# Fitting a nanobody to the helical face of an integrase domain

The surface this nanobody covers is mostly helix, with an adjoining loop at its edge. Along it, a tryptophan and several aliphatic side chains lie among arginines, aspartates and polar amides. It belongs to an integrase SAM-like N-terminal domain-containing protein from Acidobacteriota.

The target sequence: MPGQKLVEYLMPFLLHLAASGLTKKTIQKRVDNVWVLRAEIIRKFQETPRLRKKSVTEIINALLENDGPLLYHSDSEEQQRSFESTCRKLRRHLTDSSARPESTH

The starting nanobody: QVQLVESGGGSVQAGGSLRLSCAASGYTLSNYIIGWFRQAPGKEREGVAALSSGKGSTYYADSVKGRFTVSLDNAKNTVYLQMNSLKPEDTALYYCAAQDSGGPFGLRAAAYAYWGQGTQVTVSA

Modelled complex:
């Protein structure tokens, strides 16, 4: 099931957020945005089953190229902007070597 | 497309009971985490109850513990929310929602990928 593989792939970023020193409220908001991204990907698999053949990395990179998808359940521009901000941070995290949050190479 | 359809909403006096149903097409609900959420006019949506039938786990918001019970009928592929001792504060549009079993169990609406259109519950004083 791709849902569990998505959790495993996103877990390093979730841990990075938890260790960030930001307020609990800000961390929770960003974590929720990661869960929203996961839910959007799961919905896309239902709409286009052939996507299950692509790697998690391919799917996430494609979505993050545009700062994330337009939200199906977005109630406001503010929610969409907050989500996109988290998607940009996730993209940066993945580019900066997500396997070792404090390491550089 | 996965569809979730709520039913059983209506008007009732305080102290009364209602049972909401959430029927799914295209999927077996026993393979999902099912949540009930509600939204009152002018308020943010809030989680009410969640069920993971595979693990036999249930979770309830503090405001409904002891009054509401979530259950699954596998034969009918339907999740129920039994609401007893209803209060005017329970007035809201009630949604059922589903996430795959690999998702985080609980009442985080953000984790739920599939949503019904809602059924209205009105509790008069």
């Amino acid at each position: 099931m791709p849902g569990q593989k998505l959790v495993e792939y996103l877990m390093p970023f979730l841990l990075h957020l938890a260790a960030s020193g930001l307020t609990k409220k800000t961390i929770q908001k960003r974590v929720d945005n990661v869960w929203v991204l996961r839910a959007e990907i799961i919905r896309k698999f239902q709409e286009t089953p052939r996507l299950r053949k692509k790697s998690v990395t391919e799917i996430i990179n494609a979505l993050l190229e545009n700062d994330g998808p337009l939200l199906y359940h977005s109630d406001s521009e503010e929610q969409q902007r907050s989500f996109e901000s988290t998607c940009r941070k996730l993209r940066r995290h993945l580019t900066d070597s997500s396997a070792r949050p404090e390491s550089t190479h | 497309q996965v569809q979730l359809v709520e039913s059983g909403g209506g008007s009732v006096q305080a102290g009364g009971s209602l049972r909401l149903s959430c029927a799914a097409s295209g999927y077996t609900l026993s393979n999902y985490i099912i949540g009930w959420f509600r939204q009152a006019p002018g308020k943010e949506r809030e989680g009410v109850a969640a069920l993971s039938s595979g693990k036999g786990s249930t979770y309830y918001a503090d405001s409904v513990k002891g009054r509401f019970t979530v259950s699954l009928d596998n034969a009918k592929n339907t999740v129920y929310l039994q609401m007893n001792s209803l209060k005017p504060e329970d007035t809201a549009l009630y949604y059922c929602a589903a996430q795959d079993s690999g998702g985080p169990f609980g009442l985080r609406a953000a984790a739920y990928a599939y949503w019904g259109q809602g059924t209205q519950v009105t509790v008069s004083a």

Residues are numbered sequentially along each chain, not by an antibody scheme. All structures and outcomes here are a model's predictions, plausible but untested by experiment. Each mutant is built on the best design so far, the incumbent, and compared with it.

## CDR3 beside the target's Asp32

R108N replaces a binder arginine that forms a salt bridge with the target's Asp32. Carrying it, the binder is predicted to attach about as firmly as before. Asn108 hydrogen bonds to the same aspartate, so a neutral polar partner seems adequate in this pose.

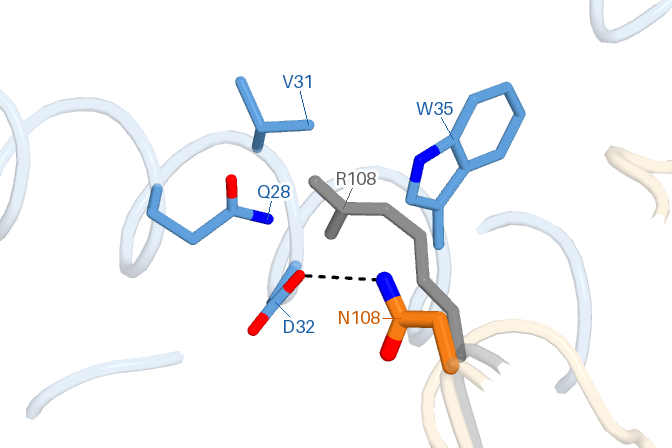
R108N near the target's Asp32 and Trp35, with the old side chain gray, the new one orange and target residues blue. In every panel, a dashed line is a polar contact in that particular model; the description keeps to bonds found in a majority of the models.

A110L enlarges a binder alanine that rests against Asp32. In the model, this mutant binds like the incumbent. Leu110 lies against the target's Val36 and Gln79, while the nanobody's N-terminus gains contacts with the target's Gln46 and Asp100 hydrogen bonds to the backbone of its Gly3. These additions bring no clear benefit, and the starting design stays.

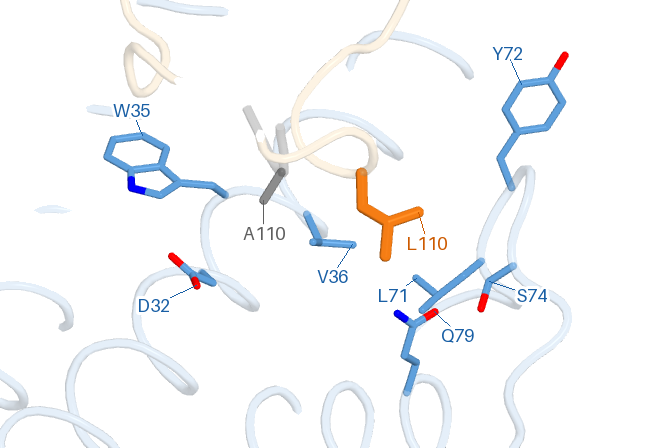
A110L with the target's Asp32, Val36 and Gln79.

## CDR3 along the helix, from Trp35 to Arg43

Y112S shrinks a binder tyrosine that only grazes the target's Ala39 and Arg43. I'd call it a heavy loser for predicted binding. The model finds no convincing placement for the mutant. Such light contacts don't explain the loss; perhaps the ring supports the shape of CDR3 itself.

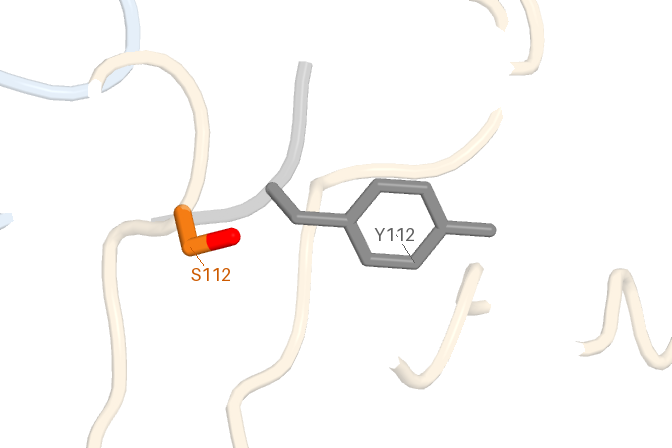
Y112S, with no target residue close enough to be drawn.

D100N + A113V alters two binder residues. Asp100 forms a salt bridge with the target's Arg38, while Ala113 sits against Ala39 and Ile42 and makes a backbone hydrogen bond to Arg43. The mutant is expected to attach with roughly equal firmness.

Asn100 merely brushes Arg38 and Ile42, and Val113 keeps the nonpolar contacts without the hydrogen bond. The pose shifts: the binder's Arg108 leaves Asp32 for Asn33 and Val36, its Arg45 hydrogen bonds to the target's His73, and its Ala110 and Tyr114 slip off Asp32 and Ile42, respectively. Gains and losses may simply cancel.

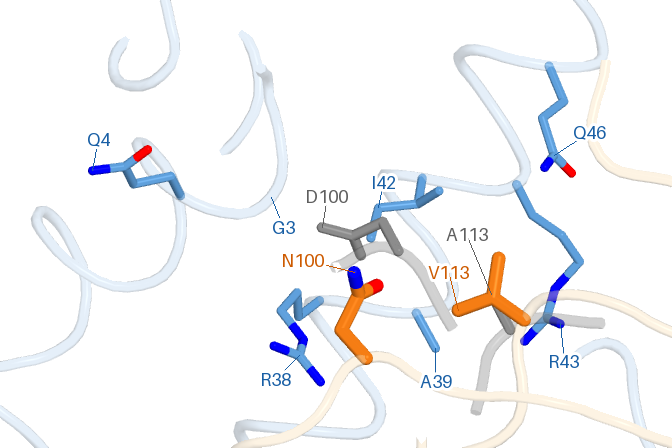
D100N + A113V with the target's Arg38, Ala39, Ile42 and Arg43.

Y112R puts a positive charge in place of the tyrosine that skims Ala39 and Arg43. The binder is computed to bind far worse than the incumbent, and its position becomes uncertain. Repulsion from Arg43 is possible, but serine also fared badly, so losing the tyrosine is the simpler explanation.

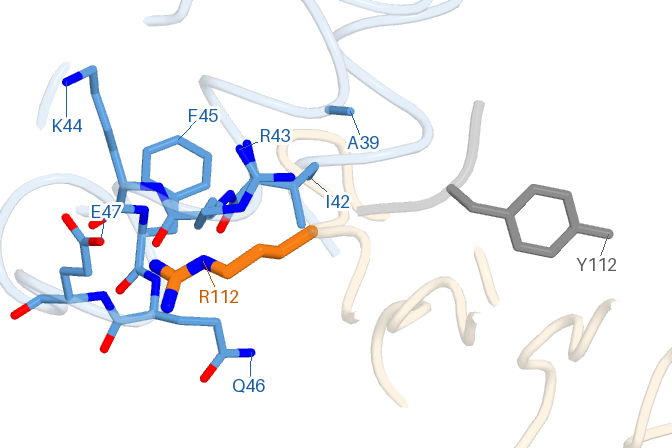
Y112R laid onto the incumbent's pose, near the target's Ala39, Ile42 and Arg43.

G102F + G103D replaces two binder glycines that lightly touch the target's Arg38, with Gly102 also near Val7. I'd count the pair as a large predicted loss. No reliable pose emerges. Glycine allows tight turns and takes little room, so either new side chain could distort or crowd the loop.

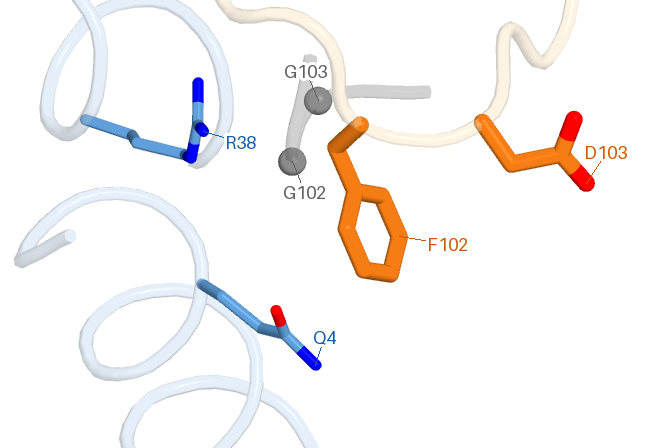
G102F + G103D laid onto the incumbent's pose, beside the target's Gln4 and Arg38.

D100E + P104Y lengthens the binder's salt-bridge partner for Arg38 and replaces the proline lying against the target's Trp35. This mutant is predicted to attach much less firmly, with no dependable arrangement on the target. The charge is preserved, but glutamate's reach, tyrosine's bulk or the loss of proline's rigidity could each be responsible.

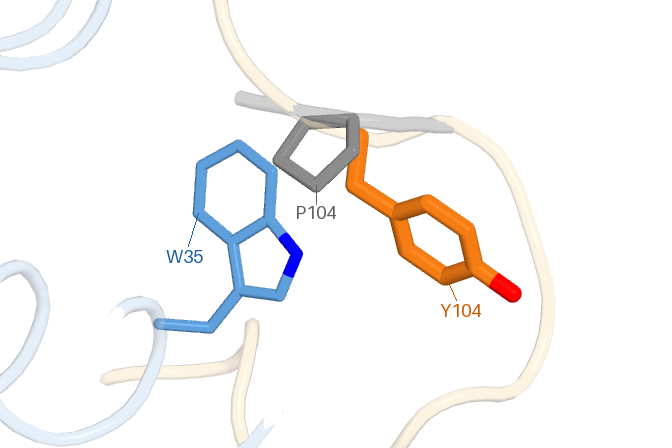
P104Y laid onto the incumbent's pose, beside the target's Trp35.

D100G removes the side chain that pairs with Arg38. The modelled binder binds about as well as the incumbent. Gly100 hardly reaches Arg38, but the backbone of neighboring Ser101 now hydrogen bonds to it, and the binder's Trp115 leaves the target's His73. The salt bridge looks dispensable here, perhaps because the backbone stands in.

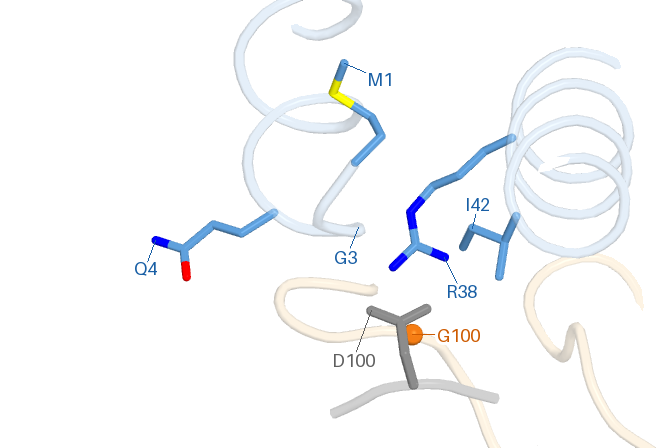
D100G with the target's Gly3, Arg38 and Ile42.

P104F + A113D changes the proline on Trp35 and the alanine on Ala39 and Ile42. I'd call this a major loser for computed binding. The model cannot settle on a pose. Phenylalanine may be too large, and aspartate brings charge to a nonpolar patch, but this mutant cannot separate the two effects.

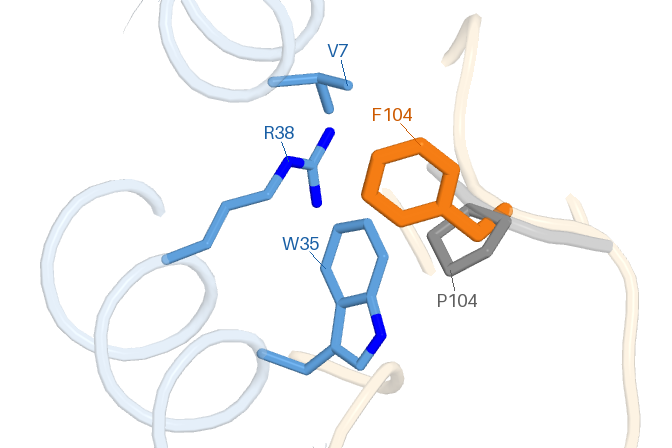
P104F laid onto the incumbent's pose, near the target's Val7, Trp35 and Arg38.

G103P + A113Q replaces a glycine at the fringe of Arg38 and that same alanine on Ala39 and Ile42. The binder is expected to attach less firmly. Its placement is doubtful, so the reasons are guesses: proline restricts the backbone, and glutamine is long and polar for the alanine's site.

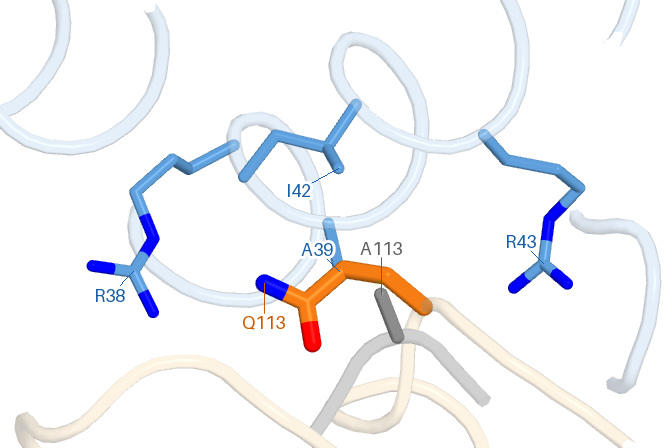
A113Q with the target's Ala39, Ile42 and Arg43.

G103R + P104F swaps out adjacent binder residues, the glycine near Arg38 and the proline on Trp35. By prediction, it binds far worse than the incumbent, without a trustworthy pose. Both replacements add bulk to what may be a tight turn, and Arg103 could also be repelled by Arg38.

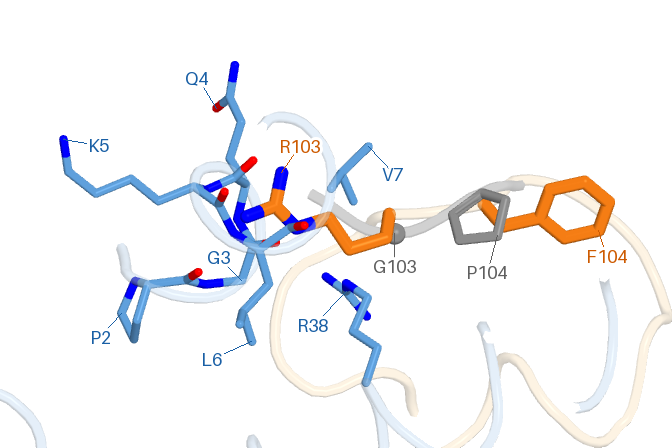
G103R + P104F laid onto the incumbent's pose, near the target's Gln4, Val7 and Arg38.

## CDR1 at the rim

Y27R changes a CDR1 tyrosine that has no steady contact with the target. I'd call it neutral for predicted binding. Arg27 comes close to the target's Arg52, a like charge, at no evident cost, perhaps because water screens charges at this edge.

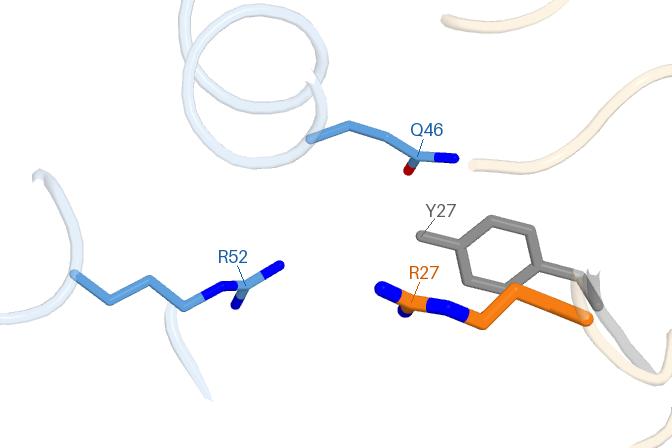
Y27R near the target's Gln46 and Arg52.

## CDR3 over Trp35, Ala39 and Ile42

P104H + Y112I replaces the binder's proline on Trp35 and its tyrosine beside Ala39 and Arg43. The mutant is modelled to attach less firmly, and where it sits is unclear. Either replacement could be to blame. Every mutant lacking Pro104 has lost ground, although always with a second change present.

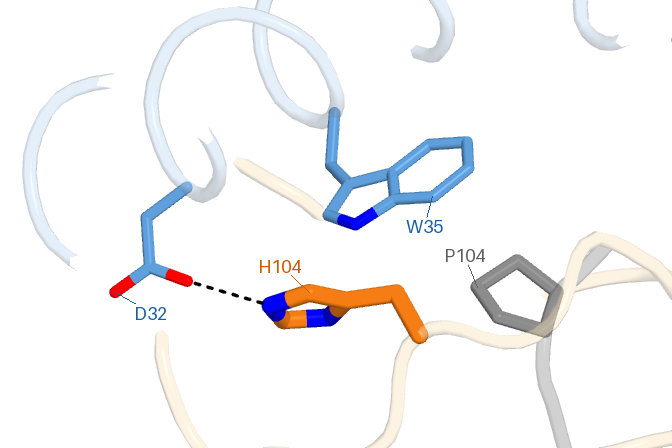
P104H with the target's Asp32 and Trp35.

A113D, now alone, puts a carboxylate where the binder's alanine meets Ala39 and Ile42 and bonds through its backbone to Arg43. The binder is predicted to bind far worse than the incumbent. No credible pose remains. Covering a charge with nonpolar side chains is probably too costly, even with Arg43 nearby, and this replacement could by itself account for the earlier result with P104F + A113D.

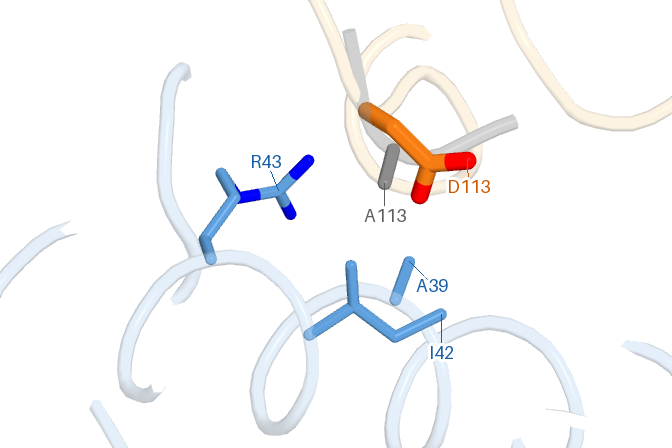
A113D with the target's Ala39, Ile42 and Arg43.

D100S + A113L removes the acid paired with Arg38 and enlarges the alanine on Ala39 and Ile42. I'd call it a loser for expected binding. The model is unsure how it docks. Since position 100 tolerated glycine and asparagine, I suspect that leucine overfills a site where valine still fit, though serine isn't cleared.

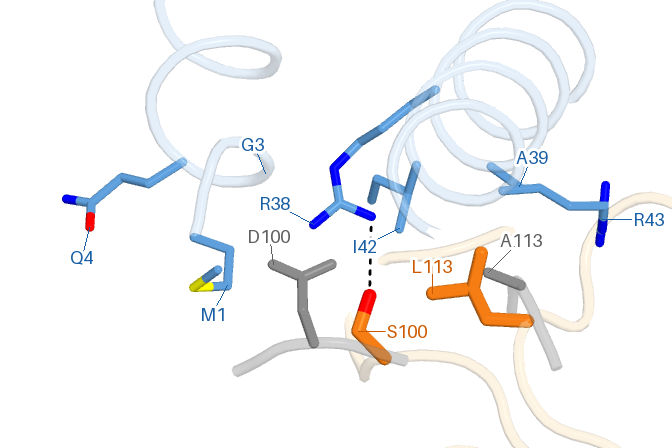
D100S + A113L with the target's Arg38, Ala39 and Ile42.

## CDR1 and CDR3 around the target's Asn33 and Trp35

I34M + S101P changes a CDR1 isoleucine and a CDR3 serine, neither in steady contact with the target. Carrying both, the binder is predicted to attach much more firmly, and it becomes the incumbent.

Met34 still makes no lasting contact, and Pro101 only brushes Trp35, but the pose shifts. The binder's Asp100 now lies against Arg38, and Pro104 against Asp32. Arg108 gives up its salt bridge with Asp32 and hydrogen bonds to Asn33. Ala110 also leaves Asp32, and Ala113 loses its backbone bond to Arg43.

The benefit is probably indirect. Proline may stiffen CDR3 in a useful shape, or methionine may repack the nanobody beneath its loops. Neither is tested alone, so the credit goes to the pair.

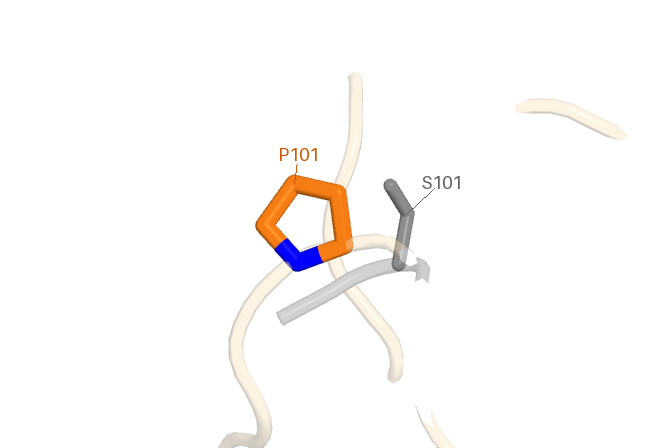
S101P, with the old binder laid onto the new pose and no target residue close enough to be drawn.

R108G strips away a binder side chain that, in this incumbent, hydrogen bonds to Asn33, rests on Val36 and forms a salt bridge with the target's Asp75. In the model, the mutant binds far worse than the incumbent. Gly108 scarcely reaches Asp75, and the backbone hydrogen bond from the binder's Ala110 to Arg43 disappears too.

Asparagine was acceptable here in the earlier pose, where it kept a polar contact. Glycine offers no such side chain and may also loosen the loop. Arg108 stays.

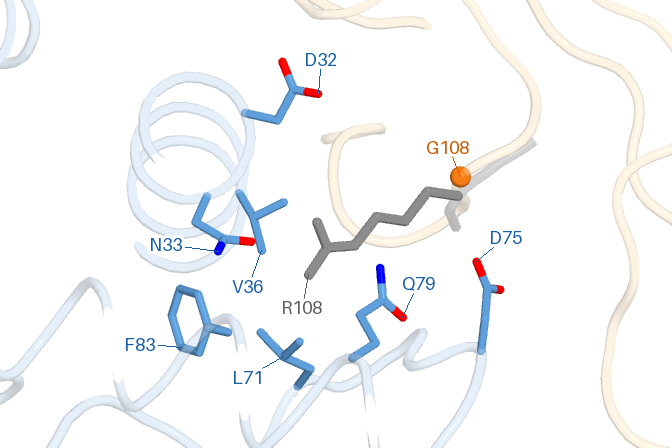
R108G with the target's Asn33, Val36 and Asp75.

G102N adds a small amide side chain to a binder glycine that now just skims Trp35. I'd call it a winner for predicted binding, and it becomes the incumbent. Asn102 lies against Trp35 and makes a backbone hydrogen bond with it. The binder's Asp100 also reaches Trp35, while Ala113 gains a backbone hydrogen bond to Gln46 and Tyr114 settles against that glutamine.

Asparagine can adopt many of the turn shapes open to glycine, so it may preserve the loop while covering more of the tryptophan. The earlier phenylalanine here came with G103D and a different incumbent, so the two aren't directly comparable.

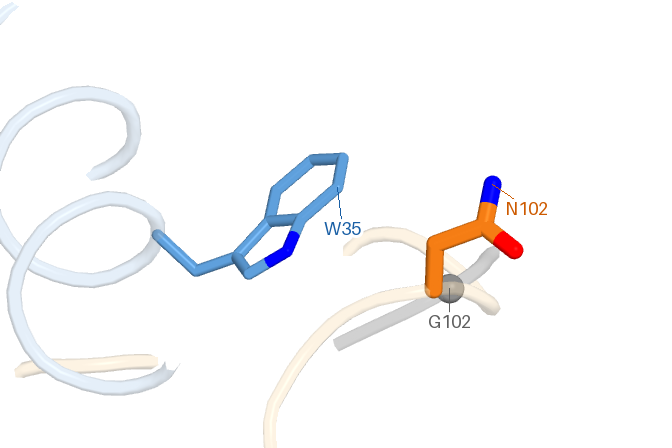
G102N beside the target's Trp35.

## What this surface wants

The best design carries I34M + S101P + G102N. It is predicted to bind far better than the starting nanobody, and the model is confident of its interface.

Its sequence: QVQLVESGGGSVQAGGSLRLSCAASGYTLSNYIMGWFRQAPGKEREGVAALSSGKGSTYYADSVKGRFTVSLDNAKNTVYLQMNSLKPEDTALYYCAAQDPNGPFGLRAAAYAYWGQGTQVTVSA

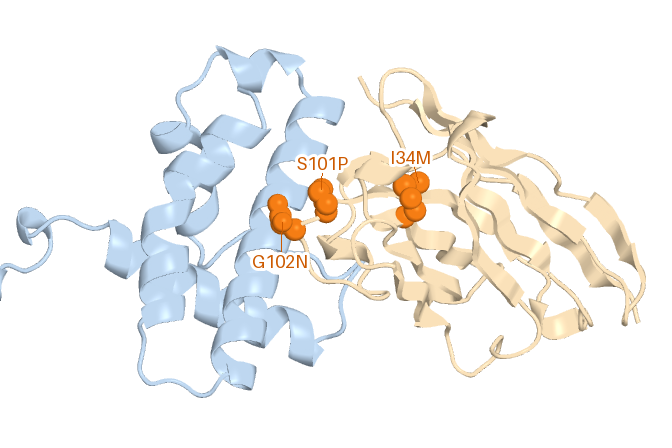
The whole final complex, with the target pale blue, the binder pale orange and side chains that differ from the start as orange spheres.

The predictions favor a binder whose CDR3 carries the interface, with compact residues gathered around the target's Trp35: Asp100, Asn102 and Pro104. Asp100 also pairs with Arg38, although that charge was dispensable in the starting pose. Met34 and Pro101 are best kept together, probably for the shape they give the binder.

At position 108, the final pose favors a long, positive side chain that spans the target's Asn33, Val36 and Asp75. Position 113 suits a small nonpolar residue against Ala39 and Ile42, with Tyr114 alongside on Ile42 and Gln46. Position 112 favors tyrosine despite its light side-chain contact, and backbone hydrogen bonds tie Ala110 and Tyr112 to Arg43, and Ala113 to Gln46.

The clearest things to avoid, by these predictions, are aspartate at 113, serine or arginine at 112, and glycine at 108. Larger residues at 113 and replacements of Gly103 or Pro104 also look risky, though that evidence comes only from paired changes.